Biochemist: This site on a Streptomyces STAS domain-containing protein mixes leucines with charged side chains and a stretch of loop. How does a binder cover the greasy parts while accommodating the polar ones?

The target sequence is: MTLTARPGRDEVTRLCAELGAAPPGDVVCEVGAVAPADLAAVDALARLKLAAGRRGHRIRFHGAGPELRALLLLTGLDGPLGNP

The starting minibinder, 94 residues long, is: PLEELKAVLRDLEERGGAPAGEYRRILKFLRKNIKIVKAEAEKESYAAEFIEALERRVRINEEALKNPNVDLKVTYKIVEMILRFLILFIEELN

Predicted starting complex, target first:
């Protein structure tokens, strides 16, 4: 699973629907394309994490750029989002 | 509780900030709501770490506001973030 540069609510909704149709399991979500690193980006990651977890998926985010990683550390959400 | 959180966020955004006393009241309100959500989240482990992170941010900012030199622009950004993610969590928890 790979996020686009500016994941919107529609993209998160579509991805959650795809996860809902699949059996529960571990999922790796590549976030290296996400730019700019802002609160909207963090919101998309959080929505996806919560929705996937509700359906029994263990989602991990991978490949976060330095700006996104710095924002996650500042907000304290790096741990809950899997140290992307 | 959801509509009240949204009203606080909207009011804060319209003003672009608040005095320190109002942030202390908002953070107390957020701590109360996070405790309620945390009790529910302990039944579903996928949410627990997320809510604990929000709770930690509330406590850090309550402590920071004891310093009269705190930068209230930073406080605004963090309080806005906590409001948005608590609203998000309540909406997704159903």
């Amino acid at each position: 699973m790979t996020l686009t540069a500016r994941p919107g609510r529609d993209e998160v909704t579509r991805l959650c629907a795809e996860l809902g149709a699949a059996p529960p399991g571990d999922v790796v979500c590549e976030v290296g394309a996400v730019a700019p690193a802002d609160l909207a980006a963090v919101d998309a990651l959080a929505r996806l994490k919560l929705a996937a977890g509700r359906r029994g998926h263990r989602i991990r985010f991978h490949g976060a750029g330095p700006e996104l990683r710095a924002l996650l550390l500042l907000t304290g959400l790096d741990g809950p989002l899997g140290n992307p | 509780p959801l509509e009240e959180l949204k009203a606080v966020l909207r009011d804060l955004e319209e003003r672009g900030g608040a005095p320190a006393g109002e942030y202390r009241r908002i953070l107390k309100f957020l701590r109360k709501n996070i405790k309620i959500v945390k009790a529910e989240a302990e039944k579903e482990s996928y949410a627990a770490e997320f809510i604990e992170a929000l709770e930690r941010r509330v406590r850090i900012n309550e402590e920071a506001l004891k310093n009269p030199n705190v930068d209230l622009k930073v406080t605004y950004k963090i309080v806005e973030m906590i409001l948005r993610f608590l609203i998000l969590f309540i909406e997704e928890l159903n």

Structural biologist: It presents its third and fourth helices to the site. Every structure and change in binding here is computed, and none is measured. Each candidate is made from the best design so far, the incumbent, and compared with it.

Biochemist: What does Arg57Ile do in the binder's third helix?

Structural biologist: It is predicted to be damaging. Arg57 hydrogen-bonds to the backbone of target Leu74 and rests against target Thr75. Isoleucine's side chain cannot make that bond, which may explain the loss, but the candidate cannot be placed reliably on the target.

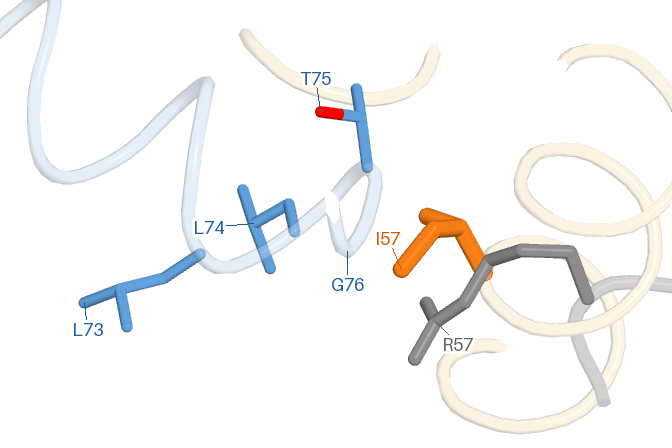
Arg57Ile is shown with the old side chain in gray, the new one in orange, and target Leu73, Leu74, Thr75 and Gly76 in blue. These views use one predicted model apiece and draw its polar contacts as dashes; the discussion ignores those that don't recur across predictions.

Biochemist: What about Arg57Gln with Ile78Arg and Phe85Val, the last two in the fourth helix?

Structural biologist: Predicted binding is improved, and this becomes the incumbent. Gln57 lies against target Thr75 and Gly76, giving up the backbone bond to target Leu74. Arg78 now makes that bond, where isoleucine had no steady contact. Val85 keeps only target Leu77, whereas phenylalanine also reached Val42, Asp43 and Ala46. Binder Lys77 and Met81 gain target Leu74 and Val42, respectively. Relocating the hydrogen bond may help, but no single replacement can take the credit.

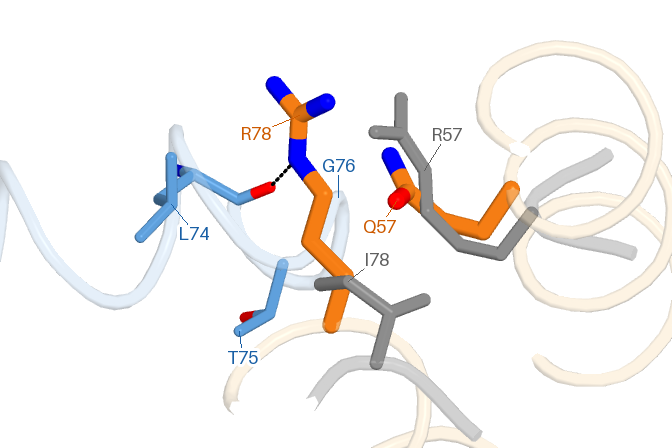
Arg57Gln and Ile78Arg appear beside target Leu74, Thr75 and Gly76.

Biochemist: How does Glu80Val fare in the fourth helix?

Structural biologist: It is predicted to be advantageous and is carried forward. Both side chains touch target Leu39, so the gain probably comes from giving that leucine a nonpolar neighbor in place of a carboxylate, which prefers water.

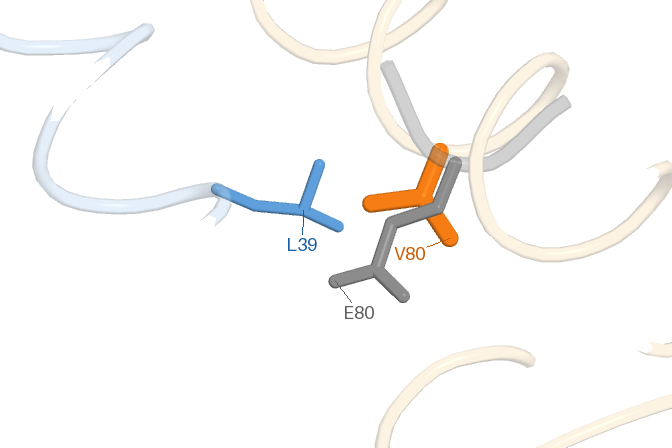
Glu80Val is drawn with target Leu39.

Biochemist: And Tyr46Trp, in the third helix?

Structural biologist: Predicted binding is essentially unchanged, so tyrosine stays. Either ring covers target Leu50, Gly53 and Arg54. Binder Glu92 gains contact with target Leu50 and a salt bridge to target Arg55, without evident net benefit.

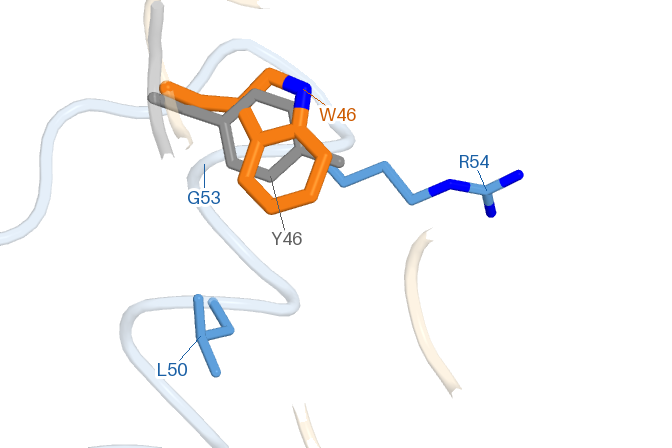
Tyr46Trp is shown near target Leu50, Gly53 and Arg54.

Biochemist: What happens with Met81Tyr in the fourth helix?

Structural biologist: Predicted binding is greatly reduced. Methionine fits against target Leu39, Val42 and Thr75, while tyrosine trades Val42 for Leu71. A flexible chain may follow this surface better than a rigid ring with a polar tip.

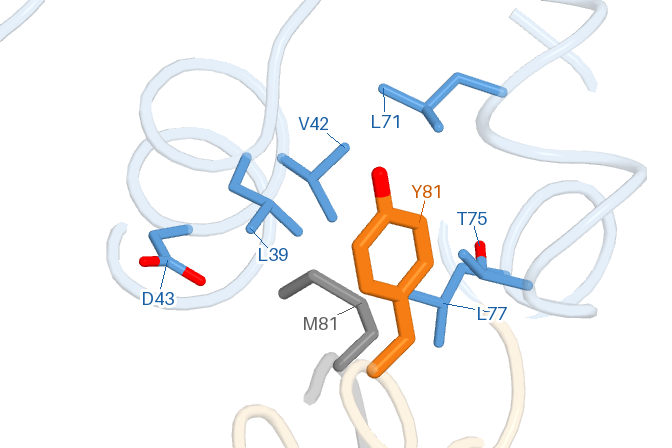
Met81Tyr appears among target Leu39, Val42, Leu71 and Thr75.

Biochemist: Further along that helix, what about Leu88Lys?

Structural biologist: The replacement is predicted to be damaging. Leucine contacts target Ala46, Arg47 and Leu50. Lysine forms a salt bridge with target Asp43, but loses Ala46 and Leu50 and brings its positive charge near Arg47. Lost nonpolar contact and repulsion plausibly outweigh the new ion pair.

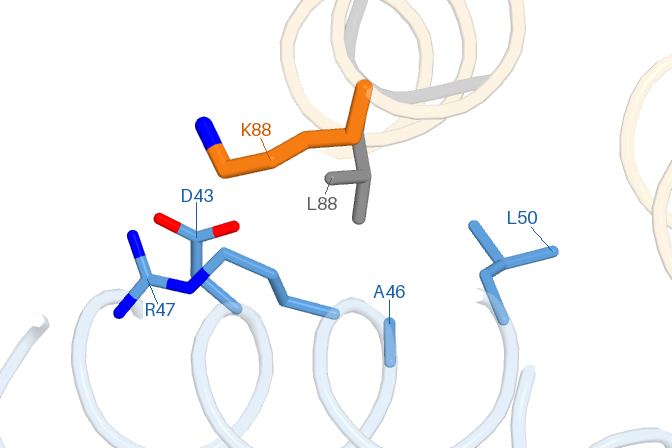
Leu88Lys is drawn with target Asp43, Ala46, Arg47 and Leu50.

Biochemist: And Arg84Asn, one turn back?

Structural biologist: That reduces predicted binding. Arginine forms a salt bridge with target Asp43, which the shorter, neutral asparagine only grazes. Reach, charge or both seem to matter.

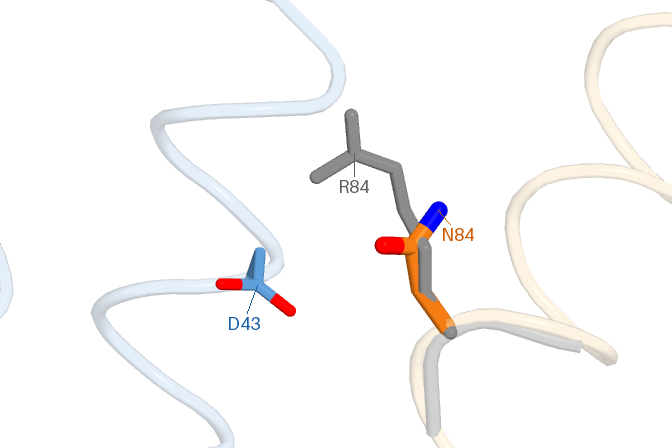
Arg84Asn is shown beside target Asp43.

Biochemist: How do Gln57Tyr, Val74Leu and Arg78Lys do together?

Structural biologist: They are predicted to be severely damaging. In the incumbent, Gln57 meets target Thr75 and Gly76, while binder Val74 and Arg78 both touch target Leu74. Disturbing the arginine's hydrogen bond to the target backbone could contribute, but the candidate has no dependable modelled arrangement, and the three effects cannot be separated.

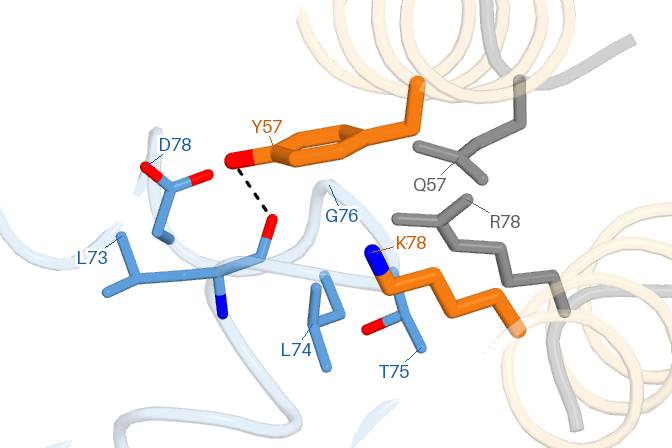
Gln57Tyr and Arg78Lys appear with target Leu73, Leu74, Thr75, Gly76 and Asp78.

Biochemist: What does Phe89Ile do near the end of the fourth helix?

Structural biologist: Predicted binding is greatly improved, making this the incumbent. Both residues contact target Leu50, and binder Glu92 now reaches that leucine too. The smaller, branched side chain may let the helix settle more comfortably, though so modest a contact change hardly explains the size of the gain.

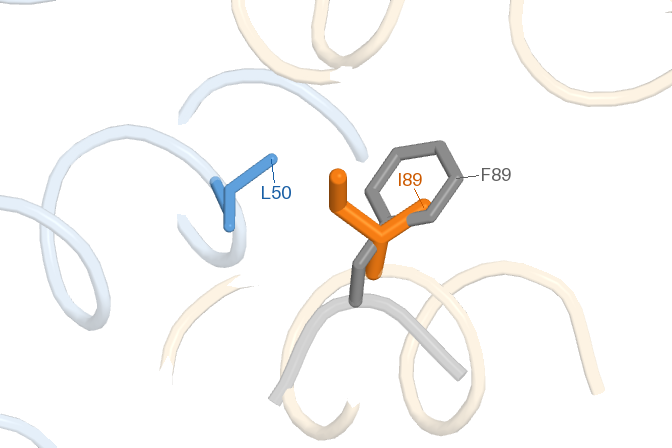
Phe89Ile is drawn beside target Leu50.

Biochemist: What about combining Glu49His, Val74Met and Val85Gln?

Structural biologist: The combination sharply reduces predicted binding. His49, in the third helix, only brushes target Pro80, where glutamate sat against it. Met74 and Gln85 keep their respective target partners, Leu74 and Leu77, but binder Lys77 loses target Leu39 and binder Ile89 loses target Leu50. A polar amide against target Leu77 may be costly, although its effect is not isolated.

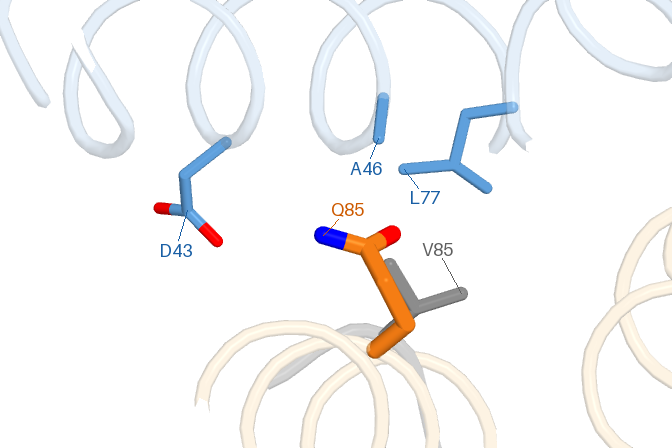
Val85Gln is shown with target Asp43, Ala46 and Leu77.

Biochemist: And Phe50Ile, in the third helix?

Structural biologist: It is predicted to be highly damaging. The ring spans target Ala46, Lys49, Leu50, Leu77, Pro80 and Leu81, of which isoleucine retains Lys49, Leu50 and Pro80. Binder Met81 and Val85 also lose target Leu77, suggesting that this phenylalanine supports the packing around it. The same exchange thus has opposite predicted effects at binder positions 50 and 89.

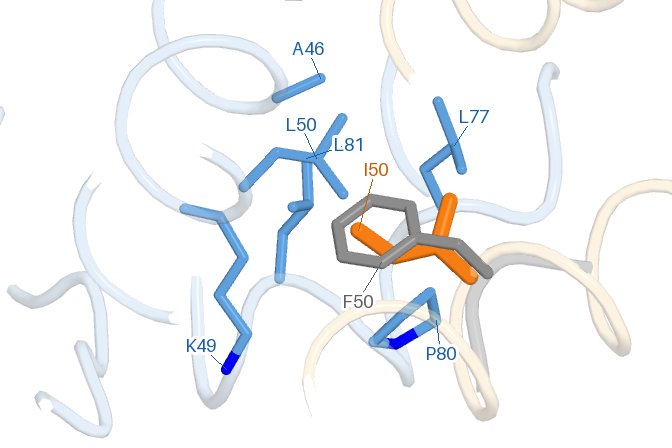
Phe50Ile appears among target Ala46, Lys49, Leu50, Leu77, Pro80 and Leu81.

Biochemist: How does Arg84Lys compare with the incumbent?

Structural biologist: It is predicted to be tolerated, with no real gain, so arginine stays. Lysine still touches target Asp43, though without a modelled salt bridge. Set beside asparagine, this suggests that a long, positive side chain near the aspartate is enough.

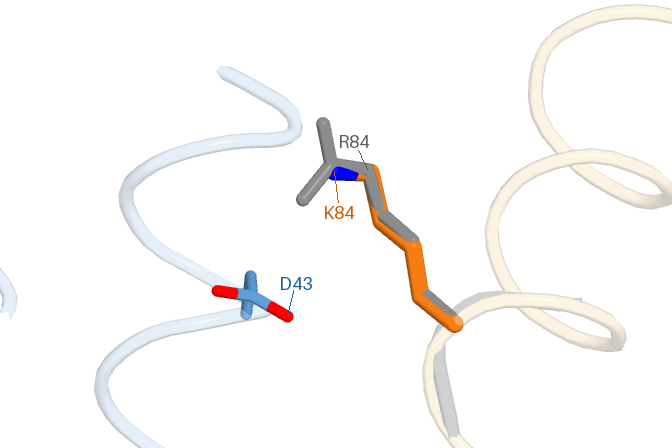
Arg84Lys is drawn next to target Asp43.

Biochemist: What happens when Tyr46Val, Arg78Tyr and Glu92Lys come together?

Structural biologist: Predicted binding is greatly reduced. In the incumbent, Tyr46 covers target Gly53 and Arg54, and Arg78 bonds to the backbone of target Leu74. Binder Glu92 lies against target Leu50, Ala51 and Arg54, with a backbone hydrogen bond to that arginine. Lysine there might be repelled, and the other replacements might sacrifice existing contacts, but this candidate's placement is too uncertain to tell.

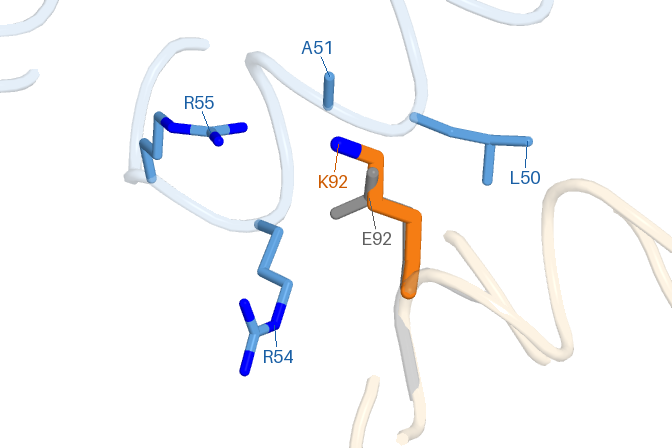
Glu92Lys is shown near target Leu50, Ala51, Arg54 and Arg55, with the candidate laid onto the incumbent's pose.

Biochemist: What about Lys77Met in the fourth helix?

Structural biologist: Predicted binding is about the same, and the incumbent stands. Methionine keeps lysine's contact with target Leu39 and adds target Leu74. Lysine's hydrocarbon stem may already supply what is useful here.

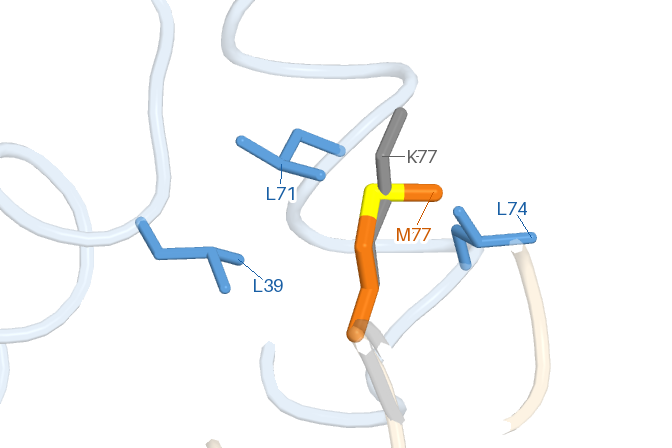
Lys77Met is shown near target Leu39, Leu71 and Leu74.

Biochemist: And Ala53Leu, in the third helix?

Structural biologist: Here predicted binding is reduced. Alanine touches target Pro80, and leucine extends to target Gly76 and Leu77 as well. However, binder Phe50 loses target Ala46, and binder Gln57 loses target Thr75 and Gly76. The extra bulk seems to displace its neighbors.

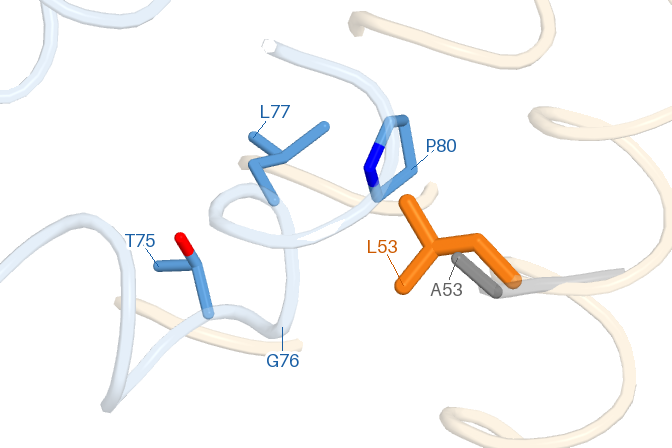
Ala53Leu appears with target Thr75, Gly76, Leu77 and Pro80.

Biochemist: What comes of Ala47Ile, Gln57Tyr and Glu92Ile?

Structural biologist: Together they are predicted to be damaging. Position 47, in the binder's third helix, only skims target Leu50 with either side chain. Tyr57 keeps target Thr75 and Gly76, adds Leu74 and hydrogen-bonds to the backbone of target Leu73. Ile92 keeps target Leu50 and Arg54, but loses Ala51 and the backbone hydrogen bond to Arg54. Those losses may outweigh the gains, though no replacement can be blamed alone.

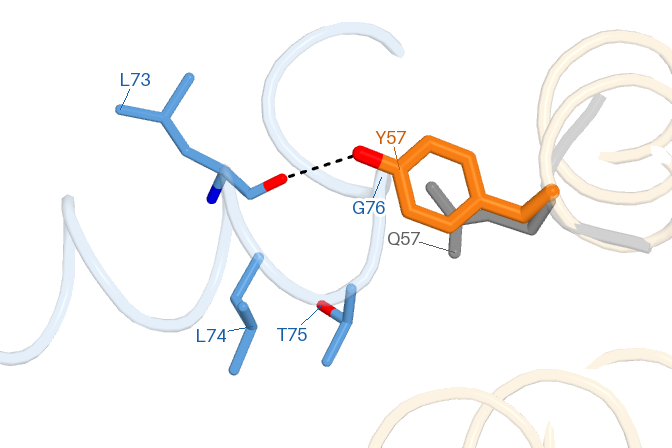
Gln57Tyr is drawn beside target Leu73, Leu74, Thr75 and Gly76.

Biochemist: How does Arg84Trp fare?

Structural biologist: It reduces predicted binding. Tryptophan touches target Leu39, Ala40 and Asp43, but gives up the salt bridge. Since lysine is tolerated and both neutral replacements do worse, positive charge appears to matter more here than added surface.

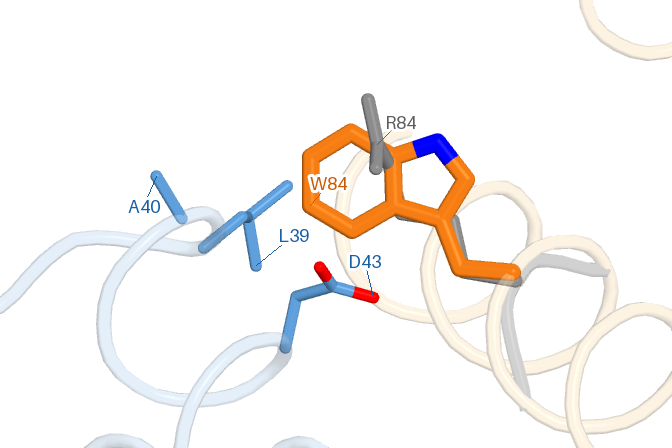
Arg84Trp is shown with target Leu39, Ala40 and Asp43.

Biochemist: Which design is best overall?

Structural biologist: The one carrying Arg57Gln, Ile78Arg, Glu80Val, Phe85Val and Phe89Ile. Its predicted binding is greatly improved over the start, and its interface is modelled with confidence.

Its sequence is: PLEELKAVLRDLEERGGAPAGEYRRILKFLRKNIKIVKAEAEKESYAAEFIEALERQVRINEEALKNPNVDLKVTYKRVVMILRVLILIIEELN

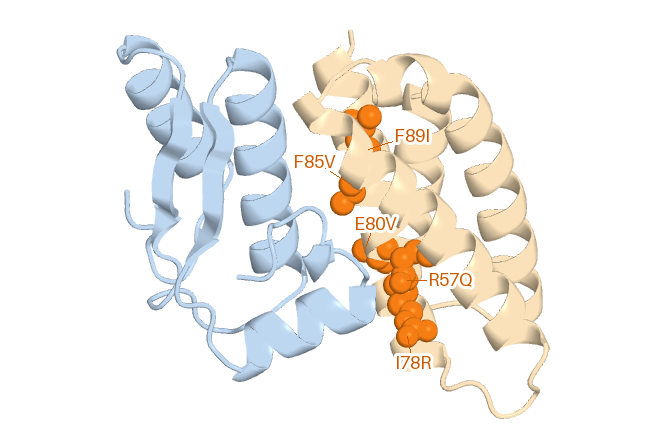
The whole final complex shows the target in pale blue and the binder in pale orange, with side chains that differ from the start as orange spheres.

Biochemist: So what does this target want from a binder?

Structural biologist: The predictions favor a closely fitted nonpolar center: aromatic Phe50 spanning target Leu50 and Leu77, flexible Met81 against target Leu39 and Val42, and Leu88 over target Ala46 and Leu50. Branched aliphatic residues suit binder positions 80 and 89, and position 53 does better small. Around that center, they favor a long, positive side chain at 84 facing target Asp43. Binder Gln57, Arg78, Val85 and Glu92 also belong to the favored interface, though their support comes from combined replacements. The predictions argue against losing the ring at 50, placing tyrosine at 81, neutralizing 84, or putting a positive charge at 88 beside target Arg47.